Biochemist: We have a 66-residue minibinder and its target, a zinc finger CGNR domain-containing protein from Actinomycetes.

The target sequence is MVAVEFPILGTEPLSVEFANTLYGLGDPVDYLRVPEWIDLWFAETGHRANGAMGEDGERIRALRDAVHAVLSAAVEARPAESGAVQCLNEFAAAAPTVLRLDWAAGAPVSRWMDTVRGPDAVLGRIATCCIELLTGPRAERLRRCPGPGCSMFFVKNHPRRRWCDPSCGHRDRQARYYRRRLARGASR

The starting design is MRYTPWRDFIPAEDEIREFGADIDDPDQVEAYLRILYGAESRFEYRAERSADGRSVIYSKRRRLPD

A model of the two together, with the target as the first chain:
């Protein structure tokens, strides 16, 4: 089994974590490129399906690219491409959920129940998560991390939080220091 | 309960200062980390003095599903 450290924040909605599998600005690393990495990612995020997810890598990456595109559009305050919106809607429609009432524990509770099994259920859940994020109150707190070379999306859960991860704040400070030294060093 | 291994990291120095935490006080840094980055129960953060007492080592781990 190949050891890989995924760019997982662990605190973000599933659709945000999924978009972050494409990491970097100029020459991004695709953490869903290798079939085994796809299966590991879904296992590590707690969203395994019955069946091997990695065998359908092209479709999974297509959904990831659509999610990434709509999150990018949201943070840039511009319309998403219609193809990306259509892609989200198609995956959500392929795996509808229904609301179910349970009362056996002495109080009524509701739960969403999947109508399909396997990979389509997981991908539909990602698409639905993305739609709910974009149309809900958290949309206004969606950010792209401003760290040098970072591309991570995150939901700004506290007004003072600037980074996807504290390490990005450290890297930004180092990069600013290095730029100032280069400017002074060029005059030497 | 299962976690990723502890991973050391260097915190955002300017952000800690703006939060009002003392970067040399592990308890204050842990509070900063929990409030800004660990509001969910899925992460644990740790700030400990080094064995020689001269620095603070910051680390985090994430809860694995199931």
């Amino acid at each position: 089994m190949v050891a890989v450290e995924f760019p997982i924040l662990g605190t973000e909605p599933l659709s945000v974590e999924f978009a972050n599998t494409l990491y970097g600005l100029g020459d991004p690393v695709d953490y869903l490129r290798v079939p085994e990495w796809i299966d590991l990612w879904f296992a590590e995020t707690g969203h395994r399906a019955n069946g091997a997810m990695g065998e359908d890598g092209e479709r999974i990456r297509a959904l990831r690219d659509a999610v990434h595109a709509v999150l990018s559009a949201a943070v840039e305050a511009r319309p998403a491409e219609s193809g990306a919106v259509q892609c989200l809607n198609e995956f959500a429609a392929a795996a509808p959920t229904v609301l179910r009432l349970d009362w056996a524990a002495g109080a009524p509770v509701s739960r969403w129940m999947d109508t399909v099994r396997g990979p389509d259920a997981v991908l539909g859940r990602i698409a639905t998560c993305c739609i709910e994020l974009l149309t809900g109150p958290r949309a206004e707190r969606l950010r792209r991390c401003p760290g040098p070379g970072c591309s991570m999306f995150f939901v700004k859960n506290h007004p003072r939080r600037r980074w996807c991860d504290p390490s990005c704040g450290h890297r930004d400070r180092q990069a600013r220091y290095y730029r100032r030294r280069l400017a002074r060093g060029a005059s030497r | 309960m299962r976690y990723t291994p502890w991973r050391d990291f260097i915190p955002a120095e300017d952000e800690i200062r703006e939060f009002g935490a003392d970067i040399d006080d592990p308890d204050q840094v842990e509070a900063y980390l929990r409030i800004l980055y660990g509001a969910e129960s899925r992460f644990e953060y740790r700030a400990e003095r080094s064995a020689d007492g001269r620095s603070v080592i910051y680390s985090k781990r994430r809860r694995l599903p199931d």

How does it sit?

Structural biologist: Every structure and binding effect here is a computed prediction, with no laboratory measurement behind it. The binder's first helix turns acidic side chains toward target Arg162, Arg173 and Arg176, and the preceding loop lies against target Pro166 and His170. Its second helix covers target His158, Arg161 and Pro166, while its strands reach target Ile8 to Thr11, Glu44 and Asp165.

Biochemist: The first mutant combines p.Ile10Asp, p.Ile23Pro and p.Lys60Arg. Loop residue Ile10 rests on target His170, Ile23 has no lasting contact, and Lys60, on the second strand, pairs with target Asp165. True or false: these replacements would favor binding.

Structural biologist: True, as predicted, and this becomes the working design. Asp10 still meets His170, Arg60 keeps the salt bridge, and Pro23 stays clear. Binder Arg42 gains a backbone hydrogen bond with target Gly10. No single replacement can take the credit.

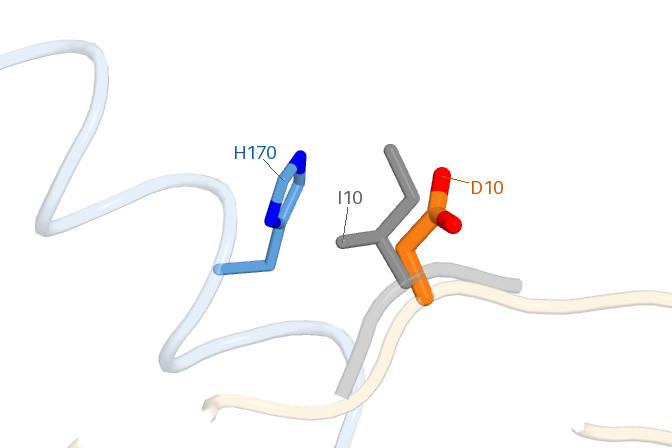
The p.Ile10Asp replacement beside target His170, with the old side chain gray, the new one orange and target residues blue. Here and below, any dashes link polar atoms that lie close in one sampled model; the text counts only contacts that most of the models share.

Biochemist: Glu18, in the first helix, forms a salt bridge with target Arg162 and a backbone hydrogen bond to target Arg160. Does p.Glu18Lys strengthen, weaken or preserve binding?

Structural biologist: Weakens, by this estimate. The backbone bond survives, but lysine puts a positive charge near Arg162, probably turning attraction into repulsion.

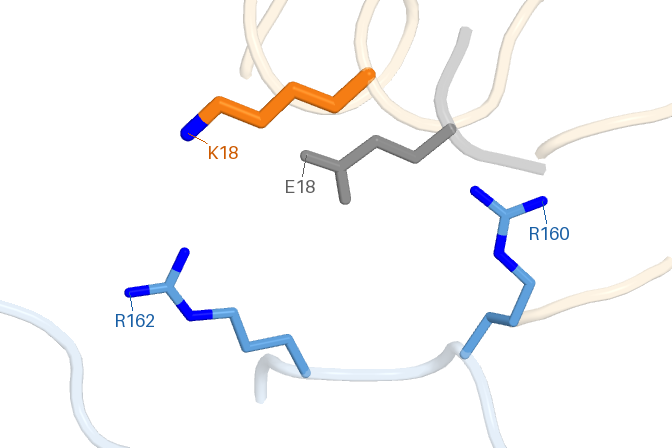
The p.Glu18Lys replacement with target Arg160 and Arg162.

Biochemist: Leu33, in the second helix, sits against target Pro166, and Arg62, on the second strand, pairs with target Glu44. Up, down or flat for p.Leu33His with p.Arg62Leu?

Structural biologist: Sharply down in the prediction. His33 still touches Pro166, while Leu62 loses the salt bridge and only grazes the target. Polar histidine may suit the proline ring poorly, but the two effects cannot be separated.

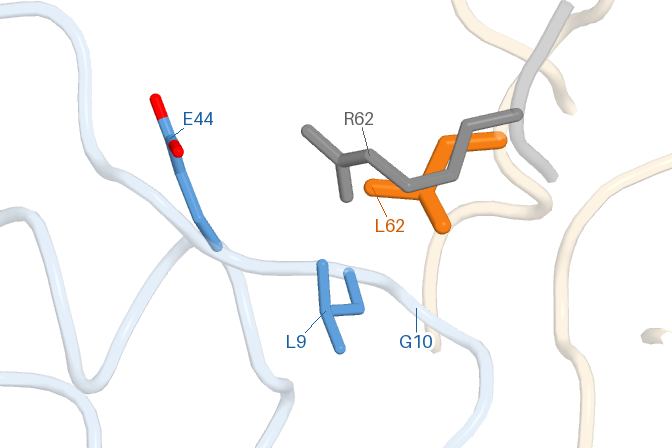
The p.Arg62Leu replacement with target Leu9, Gly10 and Glu44.

Biochemist: Arg60 pairs with target Asp165. True or false: p.Arg60Leu would favor binding.

Structural biologist: False; predicted binding is much weaker. Leucine merely brushes target Pro166 and Ser167, and binder Arg42 loses its bond to target Gly10. A hydrophobic side chain seems a poor substitute near the aspartate's charge.

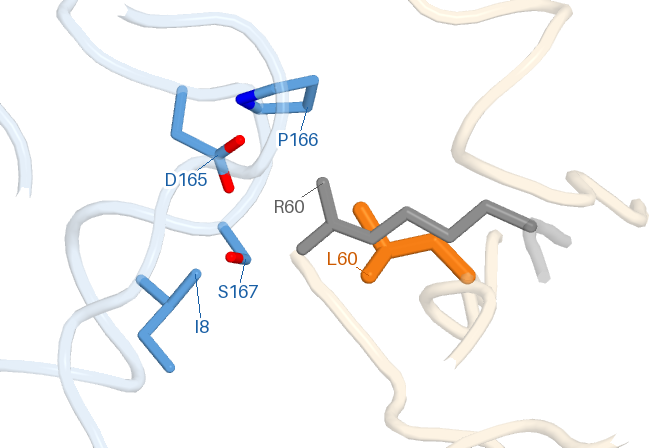
The p.Arg60Leu replacement with target Ile8, Asp165, Pro166 and Ser167.

Biochemist: What is your estimate for p.Arg60Asn at that same salt bridge, together with p.Ile35Thr, where the second helix touches target His158?

Structural biologist: Predicted binding is roughly preserved, and the working design stays. Asn60 has no stable contact, Thr35 skims target Asn157 and His158, and binder Asp14 gains a salt bridge with target Arg162. Perhaps a polar residue is tolerated at 60, or other changes offset the loss.

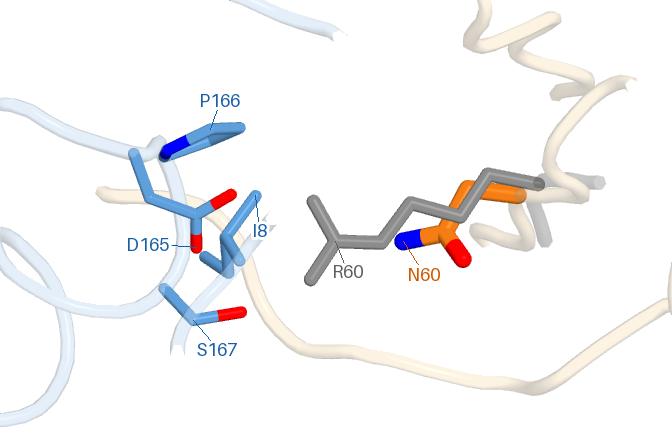
The p.Arg60Asn replacement with target Ile8, Asp165, Pro166 and Ser167.

Biochemist: Take p.Ile35Thr again, beside target His158, now with p.Phe43Trp. Phe43, on the first strand, lies against target Ile8 and Thr11. Up, down or flat?

Structural biologist: Up, in the model, and both enter the working design. Trp43 keeps those contacts, adds target Gly10 and hydrogen-bonds to the backbone of target Leu9. Thr35 makes only glancing contact. Tryptophan's larger ring and NH donor plausibly suit this loop, though its effect is not isolated.

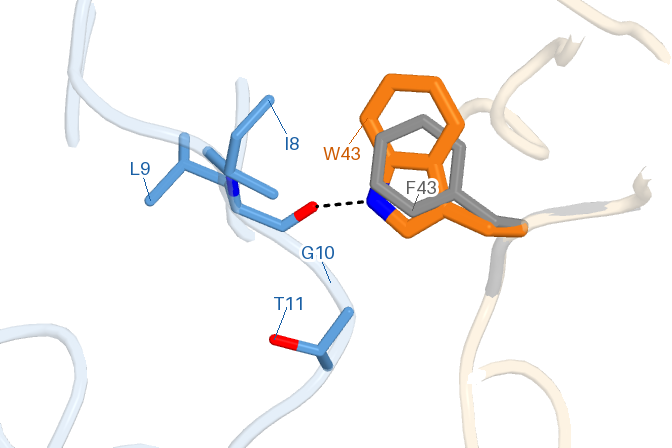
The p.Phe43Trp replacement with target Ile8, Leu9, Gly10 and Thr11.

Biochemist: Arg62 still pairs with target Glu44. True or false: p.Arg62Asn would favor binding.

Structural biologist: True, by prediction, so it is carried forward. Asn62 gives up the salt bridge and hardly reaches target Leu9. Meanwhile, binder Glu13 gains a salt bridge with target Arg173, and binder Ser41 bonds to the backbone of target Gly10. Asparagine's own contacts don't explain the gain; it may let the binder settle better.

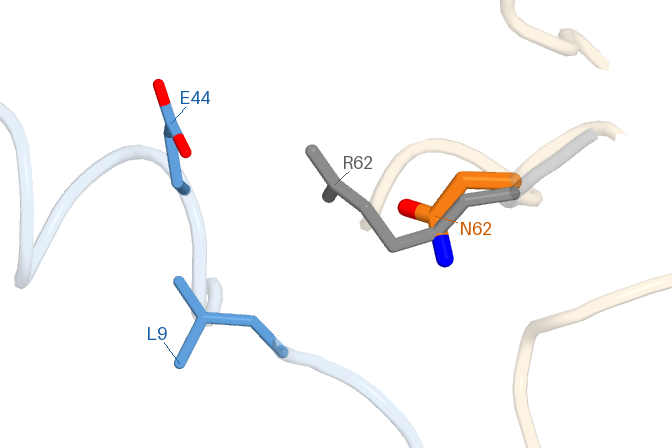
The p.Arg62Asn replacement with target Leu9 and Glu44.

Biochemist: Loop residue Pro11 makes a backbone hydrogen bond to target His170. Would p.Pro11Tyr strengthen, weaken or preserve binding?

Structural biologist: Weaken it, by this estimate. Tyrosine leans on target Pro166 instead, while binder Ala12 loses its packing and backbone bond there, and Glu13 loses its salt bridge. Proline's rigidity probably holds this loop in shape.

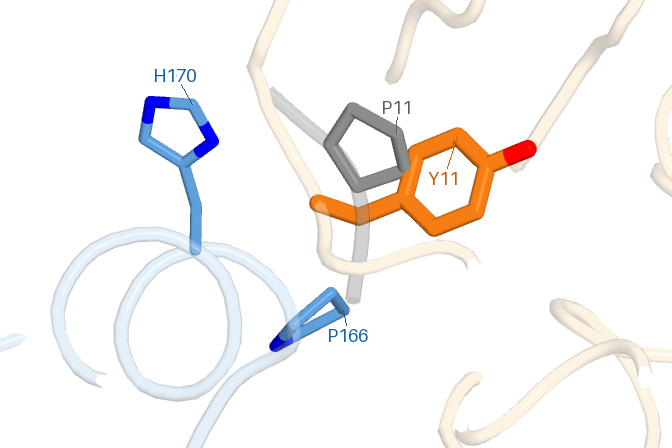
The p.Pro11Tyr replacement with target Pro166 and His170.

Biochemist: Next come p.Asp10Val, p.Arg17Asp and p.Phe19Tyr. Asp10 touches target His170 and bonds through its backbone to target Ser167. In the first helix, Arg17 lies near the like-charged target Arg173, and Phe19 meets target His158. Up, down or flat?

Structural biologist: Essentially flat as computed, so none is kept. Val10 retains His170 but loses the hydrogen bond, Asp17 removes the like-charge pairing without finding a partner, and Tyr19 adds contact with target Arg160. Gains and losses may cancel.

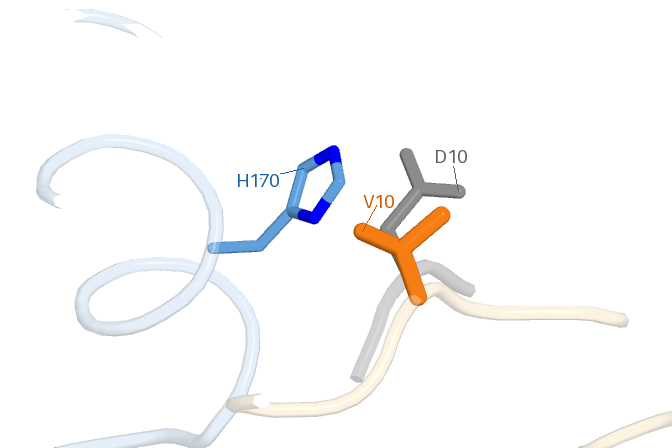
The p.Asp10Val replacement beside target His170.

Biochemist: Tyr37, in the second helix, nestles against target Arg161, Asp165 and Pro166. True or false: p.Tyr37Trp would favor binding.

Structural biologist: False; it is predicted to disfavor binding heavily. Tryptophan also reaches target Trp163 and Cys164, but binder Asp10, Ala12 and Glu13 lose contacts with target His170, Pro166 and Arg173, respectively. The site seems to fit tyrosine closely, and a different ring may displace the binder's loop.

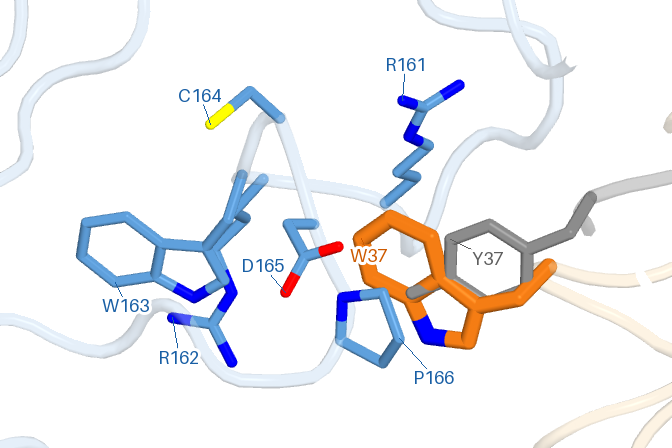
The p.Tyr37Trp replacement with target residues Arg161 through Pro166.

Biochemist: Loop residue Arg7 now has no persistent contact, and Arg60 still pairs with target Asp165. What is your estimate for p.Arg7Pro with p.Arg60Leu?

Structural biologist: Predicted binding weakens greatly. Neither new residue holds the target, the binder shifts, and its Ala12 loses the backbone bond with target Pro166. Leu60 was damaging alone, so it is the likelier cause.

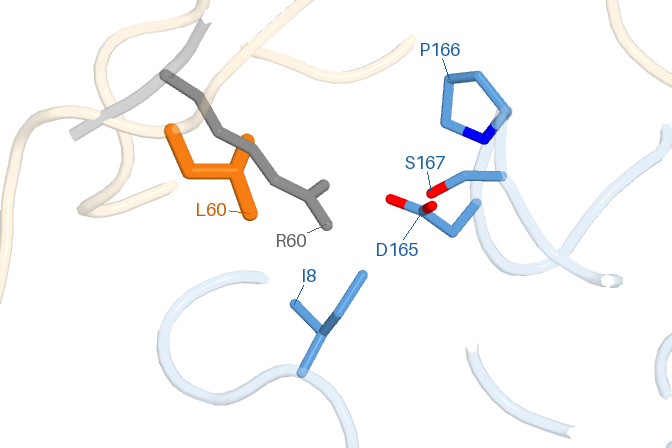
The p.Arg60Leu replacement with target Ile8, Asp165, Pro166 and Ser167.

Biochemist: Back to Glu18, which pairs with target Arg162. Up, down or flat for p.Glu18Asn?

Structural biologist: Down, in the model. Asparagine keeps the backbone bond to target Arg160 but forms no salt bridge, and binder Glu13 and Asp14 lose theirs with target Arg173. Since a neutral residue also suffers, the attraction itself appears to matter.

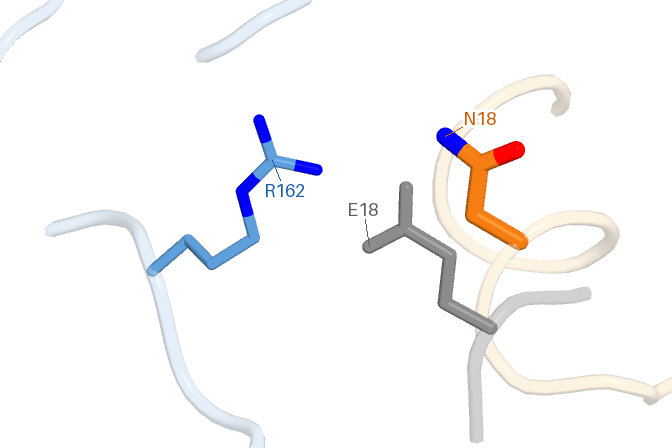
The p.Glu18Asn replacement beside target Arg162.

Biochemist: Glu13, in the first helix, lies along target Arg173 and pairs with its charge. True or false: p.Glu13Tyr would favor binding.

Structural biologist: False; it is expected to disfavor binding. Tyrosine only skirts target His170 and Arg173. Aromatic rings can stack on arginine, but this one apparently offers too little to replace the salt bridge.

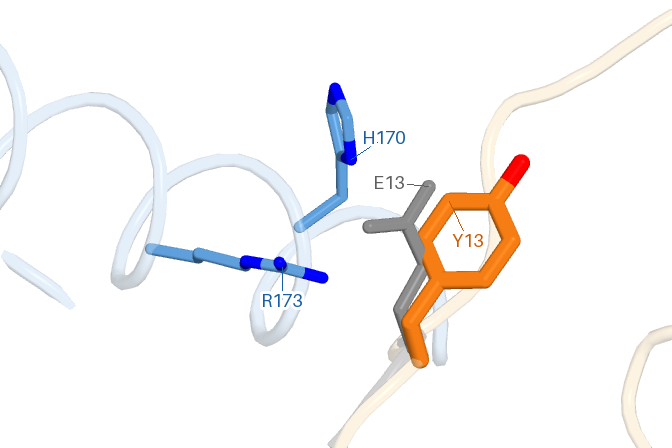
The p.Glu13Tyr replacement with target His170 and Arg173.

Biochemist: Consider p.Glu18Asp, at the salt bridge to target Arg162, with p.Arg61Ile and p.Arg63Leu. Neither Arg61, on the second strand, nor Arg63, just beyond it, has a regular target contact. Is binding strengthened, weakened or preserved?

Structural biologist: Much weakened, by this estimate. Asp18 keeps the charge but loses the salt bridge, probably because it is shorter. Ile61 and Leu63 remain off the target, though they could contribute by disturbing the binder itself.

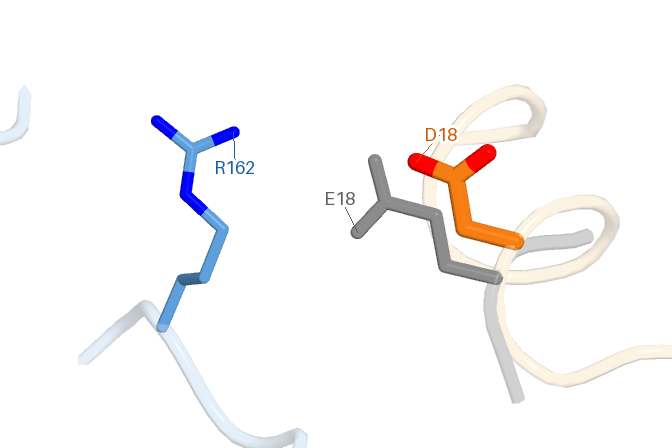
The p.Glu18Asp replacement beside target Arg162.

Biochemist: Loop residue Glu40 lightly brushes target Gly10 and Thr11. Up, down or flat for p.Glu40Tyr?

Structural biologist: Down, as computed. Tyrosine settles against target Asn157, and neighboring binder Ser41 loses its hydrogen bond to target Gly10. The new contact may pull this loop from a better position.

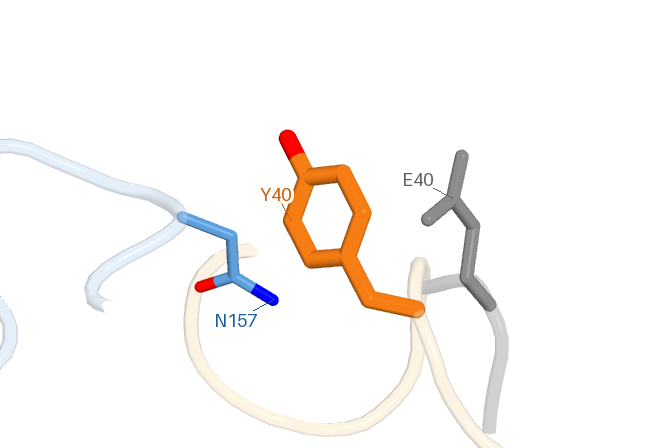
The p.Glu40Tyr replacement beside target Asn157.

Biochemist: Asp10 meets target Ser167 and His170, and Tyr37 meets target Arg161, Asp165 and Pro166. True or false: p.Asp10Glu with p.Tyr37Phe would favor binding.

Structural biologist: False; predicted binding falls. Phe37 keeps the same neighbors, but Glu10 leaves His170, and binder Ala12 slips off target Pro166 and Gly169. Either the longer acid or the missing hydroxyl could be responsible.

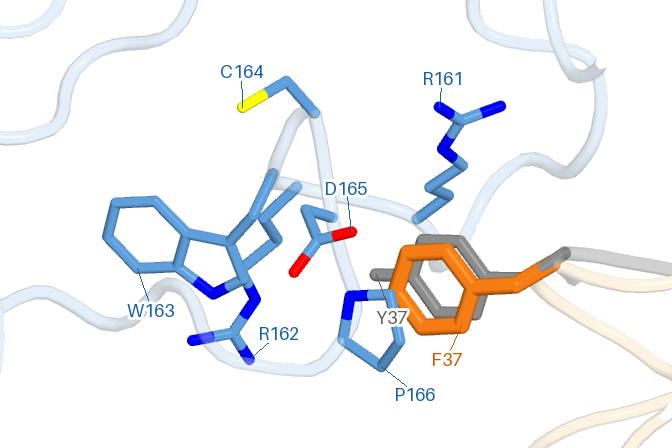
The p.Tyr37Phe replacement with target residues Arg161 through Pro166.

Biochemist: What about p.Phe9Leu, p.Pro11Val and p.Arg60Gln? Loop residue Phe9 rests on target Pro166, Pro11 bonds to target His170, and Arg60 pairs with target Asp165.

Structural biologist: They weaken binding, by this estimate. Leu9 still touches Pro166, but Val11 loses the hydrogen bond and Gln60 the salt bridge. Binder Ala12 again loses its hold on Pro166, which fits a role for proline in shaping the loop, although the blame cannot be divided.

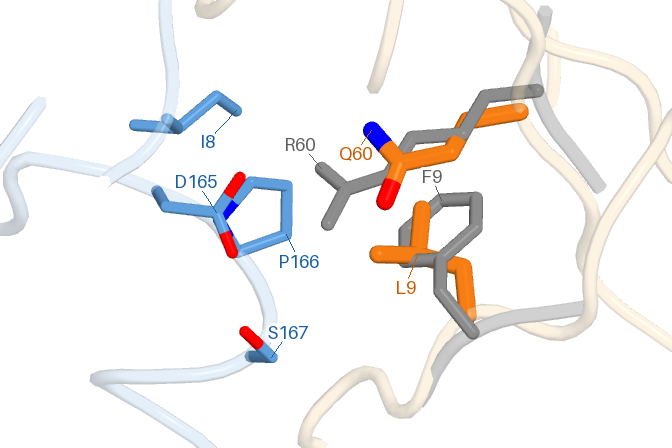
The p.Arg60Gln and p.Phe9Leu replacements with target Ile8, Asp165, Pro166 and Ser167.

Biochemist: Leu36, in the second helix, contacts target His158 and Arg161 and bonds through its backbone to target Asn157. Asn62 just grazes target Leu9. Up, down or flat for p.Leu36Ile with p.Asn62His?

Structural biologist: Far down in the prediction. Ile36 keeps the packing but loses the hydrogen bond, His62 finds no steady partner, and binder Phe19 leaves target His158. Isoleucine's branching near the backbone may distort the helix, but histidine could also be at fault.

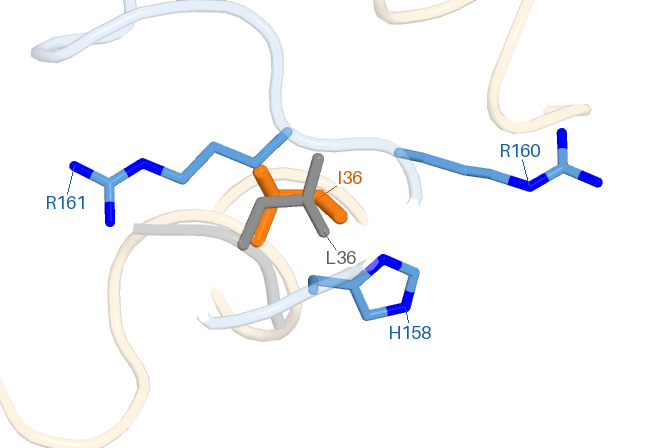
The p.Leu36Ile replacement with target His158, Arg160 and Arg161.

Biochemist: Which design comes out best overall?

Structural biologist: The one carrying p.Ile10Asp, p.Ile23Pro, p.Ile35Thr, p.Phe43Trp, p.Lys60Arg and p.Arg62Asn. It is predicted to bind far better than the start, with a confidently modelled interface.

Its sequence is MRYTPWRDFDPAEDEIREFGADPDDPDQVEAYLRTLYGAESRWEYRAERSADGRSVIYSRRNRLPD

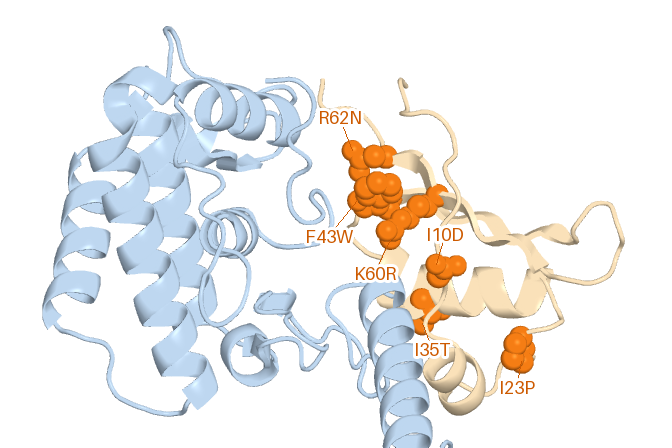
The whole final complex, with the target pale blue, the binder pale orange and side chains that differ from the start as orange spheres.

Biochemist: So what does this target want from a binder?

Structural biologist: The predictions favor acids facing its arginines: Glu13 and Asp14 toward target Arg173 and Arg176, and a full-length glutamate at 18 toward target Arg162. They favor a loop with Pro11 that holds Ala12 against target Pro166, a ring also covered by binder Phe9, Leu33 and Tyr37. Binder Leu36 sits well on target His158 and Arg161, and Arg60 complements target Asp165. Along target Ile8 to Gly10, they favor an aromatic hydrogen-bond donor, Trp43, with the small, polar Asn62 nearby, even at the cost of a salt bridge.

They disfavor a positive or neutral residue at 18, leucine at 60, tryptophan at 37, and tyrosine at 11, 13 or 40. Above all, they argue against adding local contacts at the expense of the binder's hold around target Pro166 and Arg173.